# Side-chain replacements in a minibinder against an alphaproteobacterial thioesterase

Target thioesterase, possibly a single domain of the protein: MTLNIKKAGLEMVERANSSEKQVFGSFYLSRLLGLNISFKNNKCFVAFNSIPTLFNPQGTLHGGIISTLMDISMGHLFEKEQLAGTTIELKTNFLLPIRTEKIICEGSYIKKGKTISVMEAKLYRNDKKLAAYSTSTWKVFEKN

Starting minibinder, 63 residues: SEEERARLEDESGPVFLALLFEIAAADAGDPSGEAEVIEEHIAMAFDAYDAWVERELERRRRQ

Folding the sequences together gives this model.
């Protein structure tokens, strides 16, 4: 299979530029990456299609992109709570490589504190295996 | 084609999520949407989505 990296990159930018929204659920980066974000039962789900344009030079999805998806899935939990949060720490374990395939990431609370929250995220490959696991710590405040 | 599949999959992430949530609701017997999503539902959603993609590609070719 040969995916044209340049053509896909242009399509990503066109999708990102299709809106000026900068809100939870739809912001430039989420449109650039083609993310679909939904909430269910106090969890955030991020669906994403991994493409070669986002690969590291060895041909698998870049770890930075993986960490970004997982951070988004956790940080969006504050929007559902009408809170704001700032990342203090994010740790990602990269368990299996991800190639050209769809993936889903779920983010959830480990501890929902008043000033500090701890969260986790799990990212699954199309073959149903867990490919990455993250934990994170956030400083919490009320939205103004 | 491979390009047609890639384009369809790029635009159908909402279908994947809808299938996931429908599977969770059906397993719990509760269409209210309060059912918890578990790992088994995610696995089933991948299979259901792949099947949907194949049917949708076939449908578009007949148009």
């Amino acid at each position: 299979m040969t995916l044209n990296i340049k053509k896909a990159g242009l399509e990503m930018v066109e999708r990102a530029n299709s809106s000026e929204k900068q809100v939870f659920g739809s912001f430039y980066l989420s449109r650039l990456l083609g993310l679909n974000i939904s909430f269910k039962n106090n969890k955030c789900f991020v669906a994403f299609n991994s493409i070669p344009t986002l690969f590291n030079p060895q041909g698998t999805l870049h770890g930075g992109i993986i960490s970004t998806l997982m951070d988004i899935s956790m940080g969006h939990l504050f929007e559902k709570e009408q809170l704001a949060g700032t990342t203090i720490e994010l740790k990602t374990n990269f368990l299996l490589p991800i190639r050209t395939e769809k993936i889903i990431c779920e983010g959830s609370y480990i501890k929902k504190g008043k000033t500090i929250s701890v969260m986790e995220a799990k990212l699954y490959r199309n073959d149903k295996k867990l490919a990455a696991y993250s934990t994170s710590t956030w400083k919490v405040f009320e939205k103004n | 084609s491979e390009e047609e599949r890639a384009r369809l999959e790029d635009e159908s992430g909402p279908v994947f999520l809808a299938l996931l949530f429908e599977i969770a609701a059906a397993d719990a017997g509760d269409p209210s949407g309060e059912a918890e999503v578990i790992e088994e539902h995610i696995a089933m959603a991948f299979d259901a989505y792949d099947a949907w993609v194949e049917r949708e590609l076939e449908r578009r070719r007949r148009q």

The site consists mainly of target strands and adjoining loops. Binder helix 1 lies against target Asn36, Phe45, Ala47 and Ile104, and the binder loop meets target Lys40 and Asn41. Helix 2 covers target Lys102 to Ile104 and the region from Tyr124 to Lys128.

All structures and binding effects described here are predicted, not measured. Each mutant is built on and compared with the incumbent, the best design so far.

## The binder loop and its flanking helices

For E36R/E39K, the predicted binding call is greatly weakened relative to the starting design. Binder Glu36 grazes target Asn41 and Lys43, and binder Glu39 rests on target Tyr124. The mutant has no reliable pose, but reversing both charges beside a lysine-rich surface plausibly introduces repulsion.

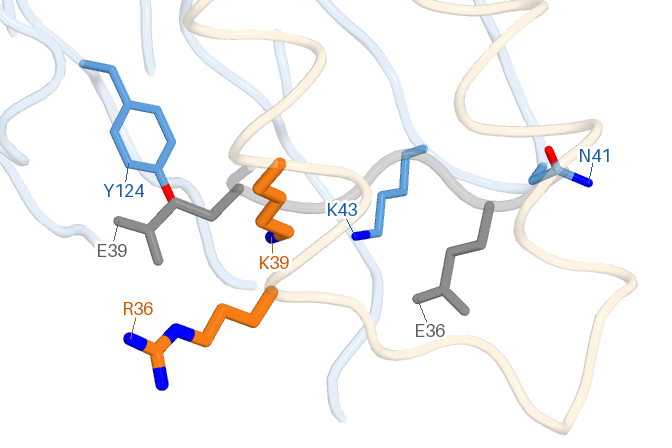
E36R/E39K overlaid on the incumbent's pose near target Asn41, Lys43 and Tyr124, with old side chains gray, new ones orange and target residues blue. In every panel, a dashed line is a polar contact in that particular model; a bond that most other predictions lack is treated as absent in the text.

Predicted affinity after F16M/E39M is sharply reduced. Binder Phe16 lies against target Lys102 and Ile104, and binder Glu39 against target Tyr124. With flexible methionines at both positions, no clear binding mode emerges. Losing the aromatic ring may matter, although the replacements cannot be separated.

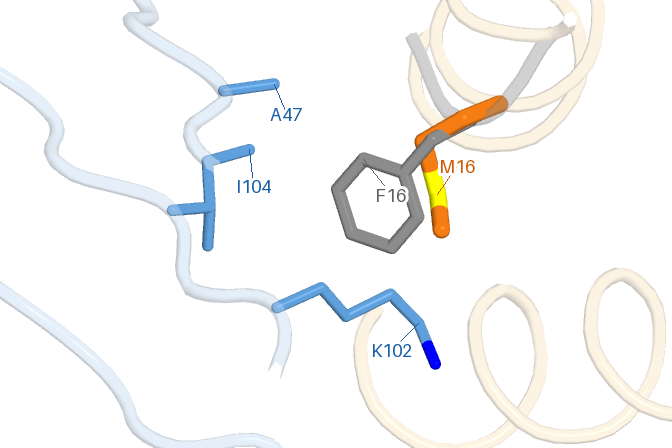
F16M overlaid on the incumbent's pose, with target Ala47, Lys102 and Ile104.

Against the target, L17E/F21W makes for a far worse predicted binder. In helix 1, Leu17 covers target Asn36 and Ala47, while Phe21 covers target Ser38, Lys40 and Phe45. The mutant cannot be placed with confidence, perhaps because it would bury a carboxylate or crowd the strands with an indole.

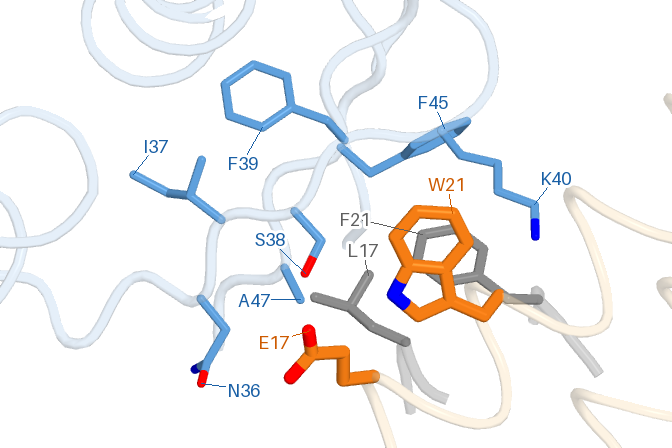
L17E/F21W overlaid on the incumbent's pose, with target Asn36 to Lys40, Phe45 and Ala47.

With E36Q/V37I, modelled binding is weakened relative to the incumbent. Binder Gln36 still brushes target Asn41 but no longer reaches Lys43. Binder Ile37 keeps valine's contact with target Phe45, adding packing against Lys40 and a backbone hydrogen bond to Lys43. These gains do not explain the decline, which may reflect the lost negative charge.

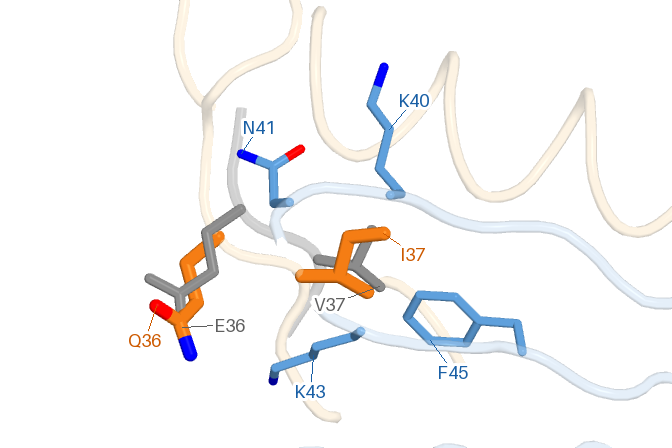
E36Q/V37I with target Lys40, Asn41, Lys43 and Phe45.

## The helix faces and the amino terminus

Computed affinity after F16W/F46Y is much lower. Both binder phenylalanines contact target Lys102 and Ile104, and binder Phe46 also reaches target Ile103, Tyr124, Arg125, Asn126 and Lys128. The mutant's pose is uncertain, suggesting that this shared patch poorly accommodates the larger ring, the added hydroxyl or both.

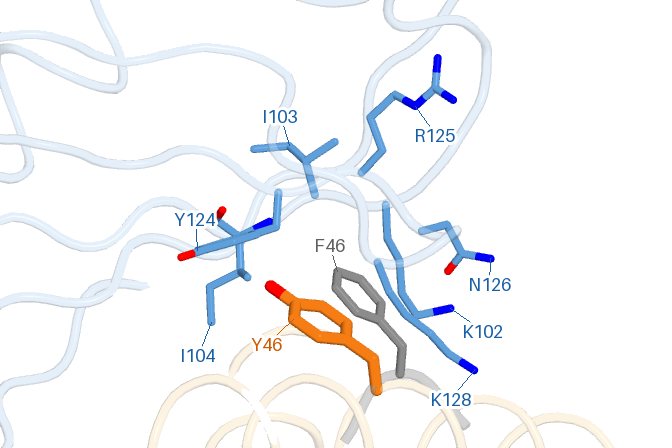
F46Y overlaid on the incumbent's pose, with target Lys102 to Ile104, Tyr124 to Asn126 and Lys128.

E9M/G13N makes for a better predicted binder. Binder Gly13 only skims target Asn36, whereas Asn13 packs against target Asn36 and Ala47 and hydrogen-bonds to Asn36, Lys102 and the backbones of Gly34 and Ala47. Binder position 9 trades a backbone hydrogen bond to target Asn49 for one to Lys102, and now leans on target Glu101. An amide that satisfies exposed backbone groups is a plausible source of the gain, but neither replacement is isolated. Both are carried forward.

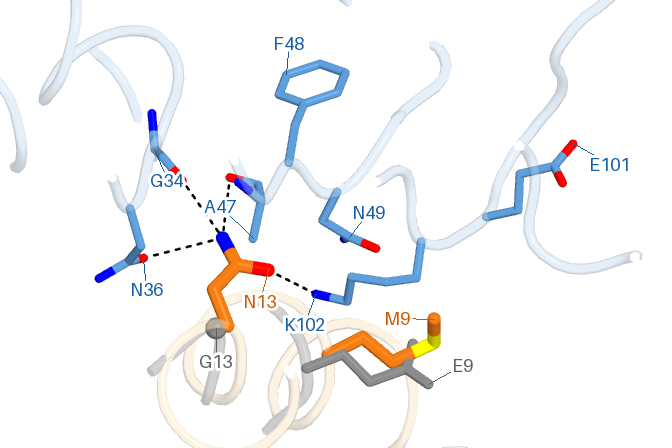
E9M/G13N with target Gly34, Asn36, Ala47 to Asn49, Glu101 and Lys102.

For D10N/D47Q, predicted binding is greatly weakened relative to the new incumbent. Binder Asp10 now has only marginal contact with target Asn49, while binder Asp47 forms a salt bridge with target Lys128. Neutral amides cannot supply such an ion pair, which may be why no dependable pose results.

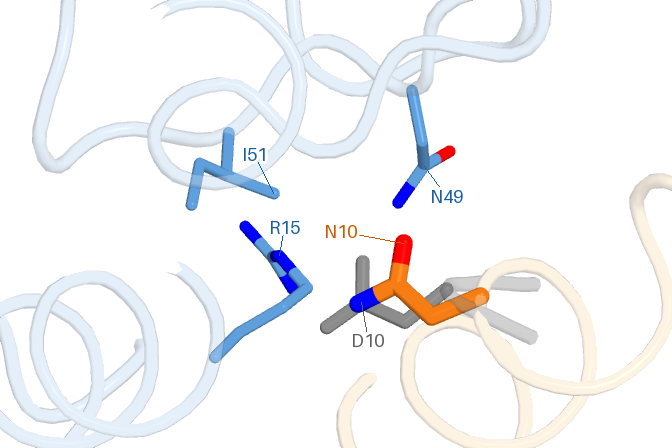
D10N overlaid on the incumbent's pose, with target Arg15, Asn49 and Ile51.

Expected affinity after F46S/D50S falls steeply. Serine is too small to cover the patch around target Ile104 and Tyr124 as binder Phe46 does, and the binder also gives up Asp50, which hydrogen-bonds to target Asn126. Either loss could account for the poorly defined complex.

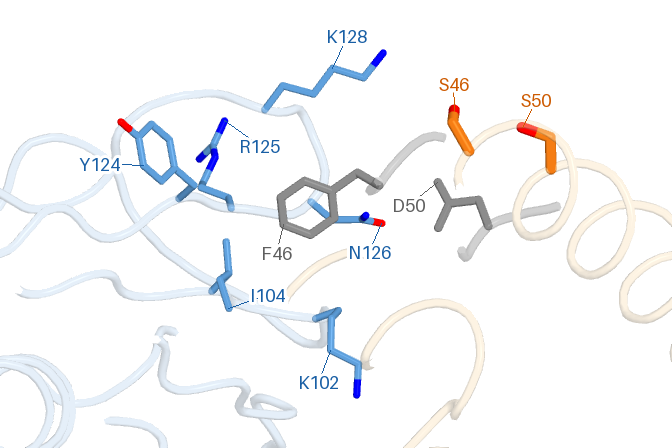
F46S/D50S overlaid on the incumbent's pose, with target Lys102, Ile104, Tyr124 to Asn126 and Lys128.

E2K/F46L yields a far worse binder in the prediction. Binder Glu2, which touches target Met1, reverses its charge, and position 46 stays hydrophobic but loses its ring. No trustworthy pose remains, so hydrophobicity alone may not suffice beside target Tyr124, though the added lysine confounds that reading.

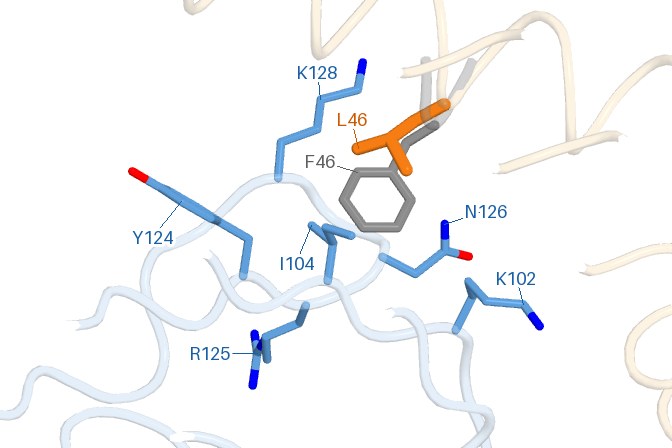
F46L overlaid on the incumbent's pose, with target Lys102, Ile104, Tyr124 to Asn126 and Lys128.

With E2L/D10Q, computed binding is much weaker than the incumbent's, and the pose is unresolved. The modest contacts of binder Glu2 with target Met1 and binder Asp10 with target Asn49 do not explain so large an effect. Removing both acids may lessen longer-range attraction.

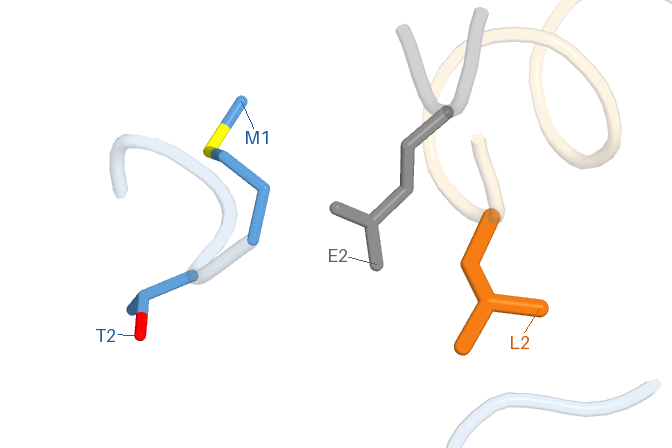
E2L overlaid on the incumbent's pose, with target Met1 and Thr2.

Predicted affinity after E2R/D47H is strongly reduced. Arginine brings positive charge near target Met1, and a mostly neutral histidine is a poor substitute for binder Asp47 in the salt bridge to target Lys128. An electrostatic cause is plausible, but there is no reliable mutant pose to support it.

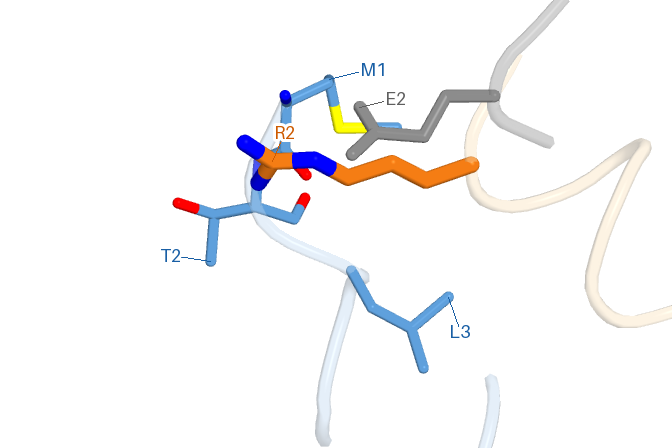
E2R overlaid on the incumbent's pose, with target Met1, Thr2 and Leu3.

## The strand surface around target Phe45 and its margins

Against the target, F21W/V37I makes for a much poorer modelled binder. Binder Phe21 and Val37 both press on target Phe45, and Val37 also makes a backbone hydrogen bond to target Lys43. The mutant's placement is doubtful. Each replacement has already appeared in another losing pair, consistent with little benefit from added bulk here.

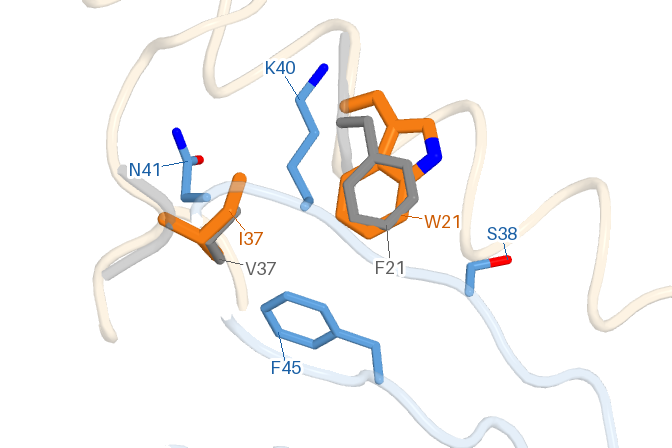
F21W/V37I with target Ser38, Lys40, Asn41 and Phe45.

For E2L/D50R, the predicted binding call is greatly weakened. The binder loses the glutamate beside target Met1 and the aspartate bonded to target Asn126, and it finds no settled pose. The new arginine may also be repelled by target Arg125 and Lys128.

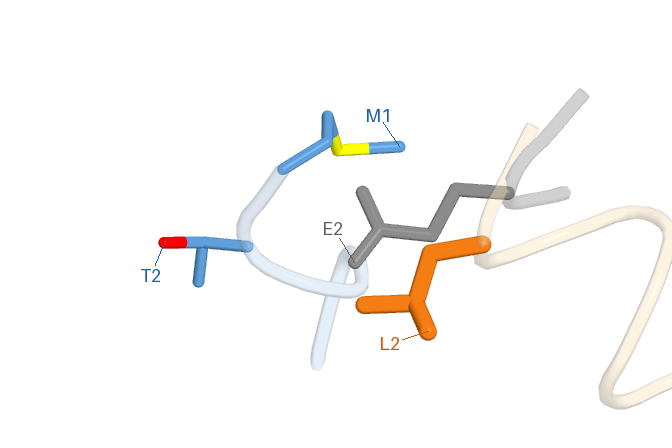
E2L overlaid on the incumbent's pose beside target Met1 and Thr2.

Modelled affinity after E2F/L17F drops sharply. Rings replace binder Glu2, at target Met1, and binder Leu17, at target Asn36 and Ala47. A rigid phenyl group may fit poorly between helix 1 and the strands, but without a credible pose neither replacement can be singled out.

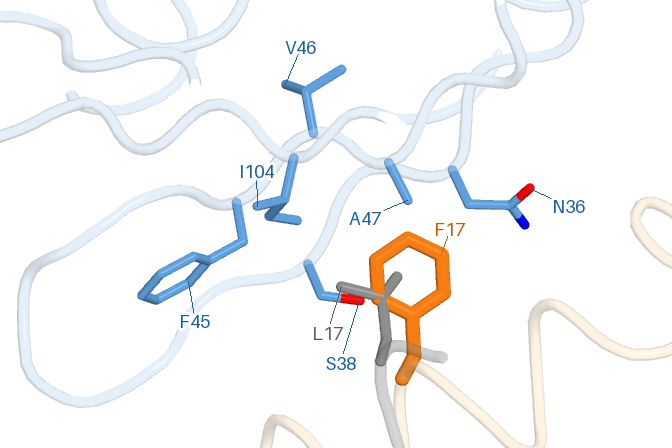
L17F overlaid on the incumbent's pose, with target Asn36, Ser38, Phe45 to Ala47 and Ile104.

A35P/E39Q makes for a far worse predicted binder, with no well-defined complex. Binder Ala35 scarcely contacts target Lys40 and Asn41, so proline may act by restricting the loop backbone. Glutamine keeps the size of binder Glu39, which lies on target Tyr124, but removes its charge.

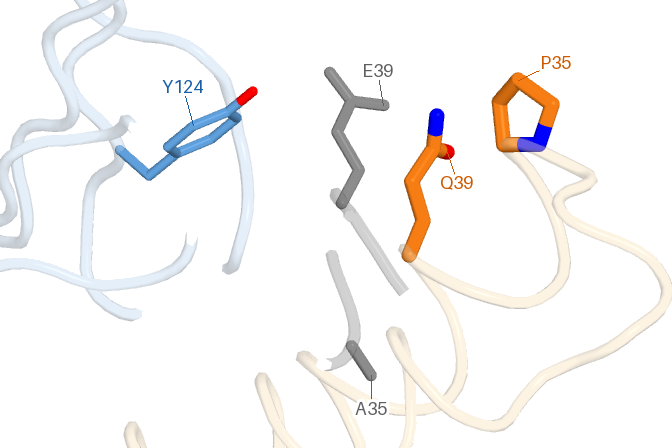
A35P/E39Q overlaid on the incumbent's pose, with target Tyr124.

With A43D/Y49T, computed binding is greatly weakened relative to the incumbent. Binder Asp43 lies against target Lys128, as alanine does, without forming a salt bridge. Binder Thr49 hardly reaches target Lys102, on which the tyrosine rests. Elsewhere, binder Met9 gains a backbone hydrogen bond to target Asn49, and binder Ser12 a hydrogen bond to target Lys102. However, binder Asn13 loses its bond to the target Ala47 backbone, and binder Pro14 and Phe46 release target Asn36 and Lys128, respectively. Together these changes suggest that the whole binder shifts.

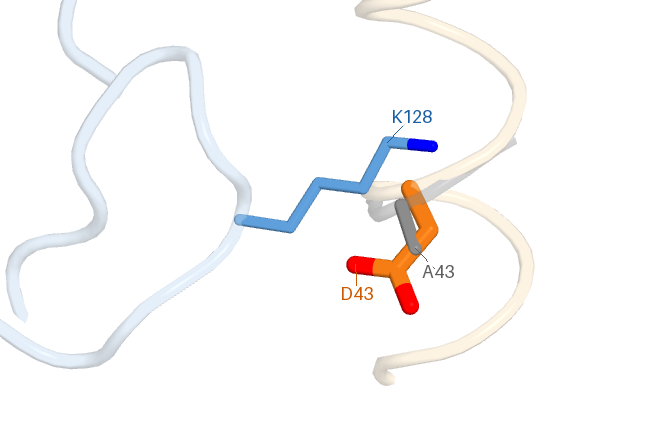
A43D with target Lys128.

Predicted affinity after E3T/L17M is improved. Binder position 3 has no persistent target contact in either design. Binder Met17 retains leucine's contacts with target Asn36 and Ala47 and extends to Ser38, Phe45, Val46 and Ile104. Binder Asn13, Leu20 and Phe21 gain packing against target Phe48, Ile104 and Phe39, respectively, although binder Asn13 lets go of target Asn36, and binder Phe46 of target Lys128. A flexible, unbranched, nonpolar chain may follow this surface better than leucine, glutamate or phenylalanine, but a contribution from binder Thr3 is not excluded. Both replacements join the incumbent.

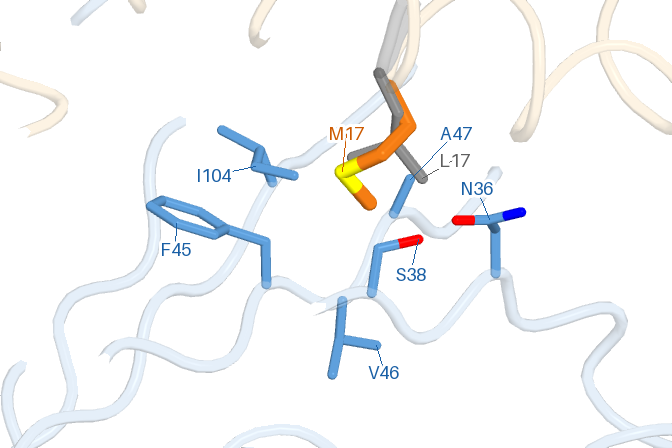
L17M with target Asn36, Ser38, Phe45 to Ala47 and Ile104.

## The target loop at Asn41

Against the target, P14G/E34D makes for a better predicted binder. Binder position 14 only grazes target Asn36, whether proline or glycine. Binder Glu34 has slight contact with target Asn41, whereas Asp34 packs against it and hydrogen-bonds to its backbone. Binder Tyr49 meanwhile loses a hydrogen bond to target Lys102. The shorter acid may position its carboxylate better, and removing proline may relax helix 1. Both replacements are kept.

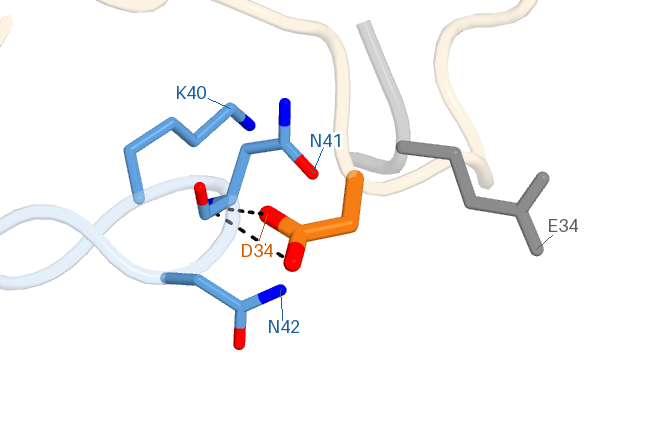
E34D with target Lys40, Asn41 and Asn42.

For D34N/F46L, modelled binding is greatly weakened relative to the incumbent. The mutant neutralizes the carboxylate held against the backbone of target Asn41 and removes the ring spanning target Ile104 and Tyr124. It has no reliable pose, like every other mutant lacking binder Phe46, although D34N may contribute.

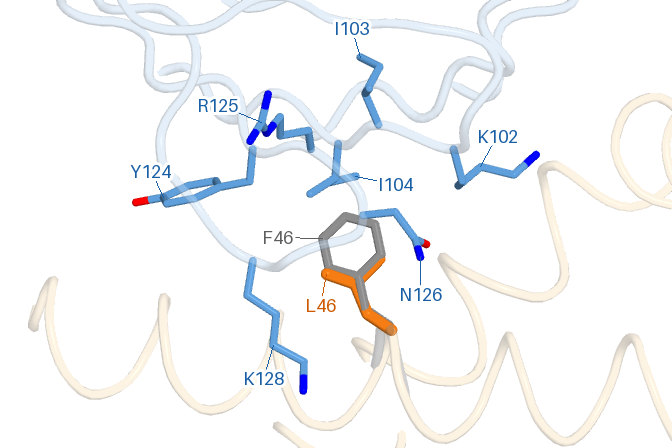
F46L overlaid on the incumbent's pose, with target Lys102 to Ile104, Tyr124 to Asn126 and Lys128.

## The whole interface

The best design carries E3T/E9M/G13N/P14G/L17M/E34D. It is predicted to bind far better than the starting design, and its interface is modelled with confidence.

Final sequence: SETERARLMDESNGVFMALLFEIAAADAGDPSGDAEVIEEHIAMAFDAYDAWVERELERRRRQ

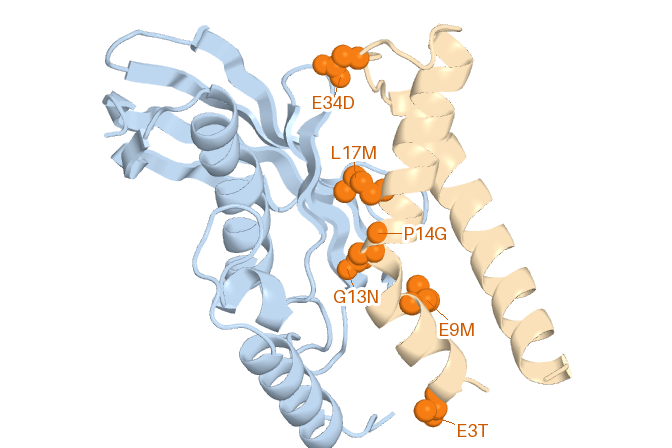
The final complex, with the target pale blue, the binder pale orange and side chains that differ from the start as orange spheres.

The predictions favor a nonpolar center on the binder: Phe16 against target Lys102 and Ile104, a flexible Met17 across the strands, Phe21 and Val37 on target Phe45, and Phe46 across target Ile104 and Tyr124. Around it they favor short polar side chains that reach target backbone, with binder Asn13 at target Gly34 and Ala47, and binder Asp34 at target Asn41. Binder Met9 and Tyr49 both engage target Lys102. The preferred rim is acidic, with binder Asp10, Asp47 and Asp50 meeting target Arg15, Lys128 and Asn126, respectively.

Because the replacements come in pairs, these individual preferences are inferences, and some acids are dispensable, since the best design lacks Glu3 and Glu9. The predictions disfavor mutants that remove the acids at binder positions 2, 10, 36, 39, 47 or 50, replace the central phenylalanines, or put a charge or ring at position 17. They also weigh against pairs that add bulk or proline to the binder loop, and against combining an acid at position 43 with a shorter side chain at position 49.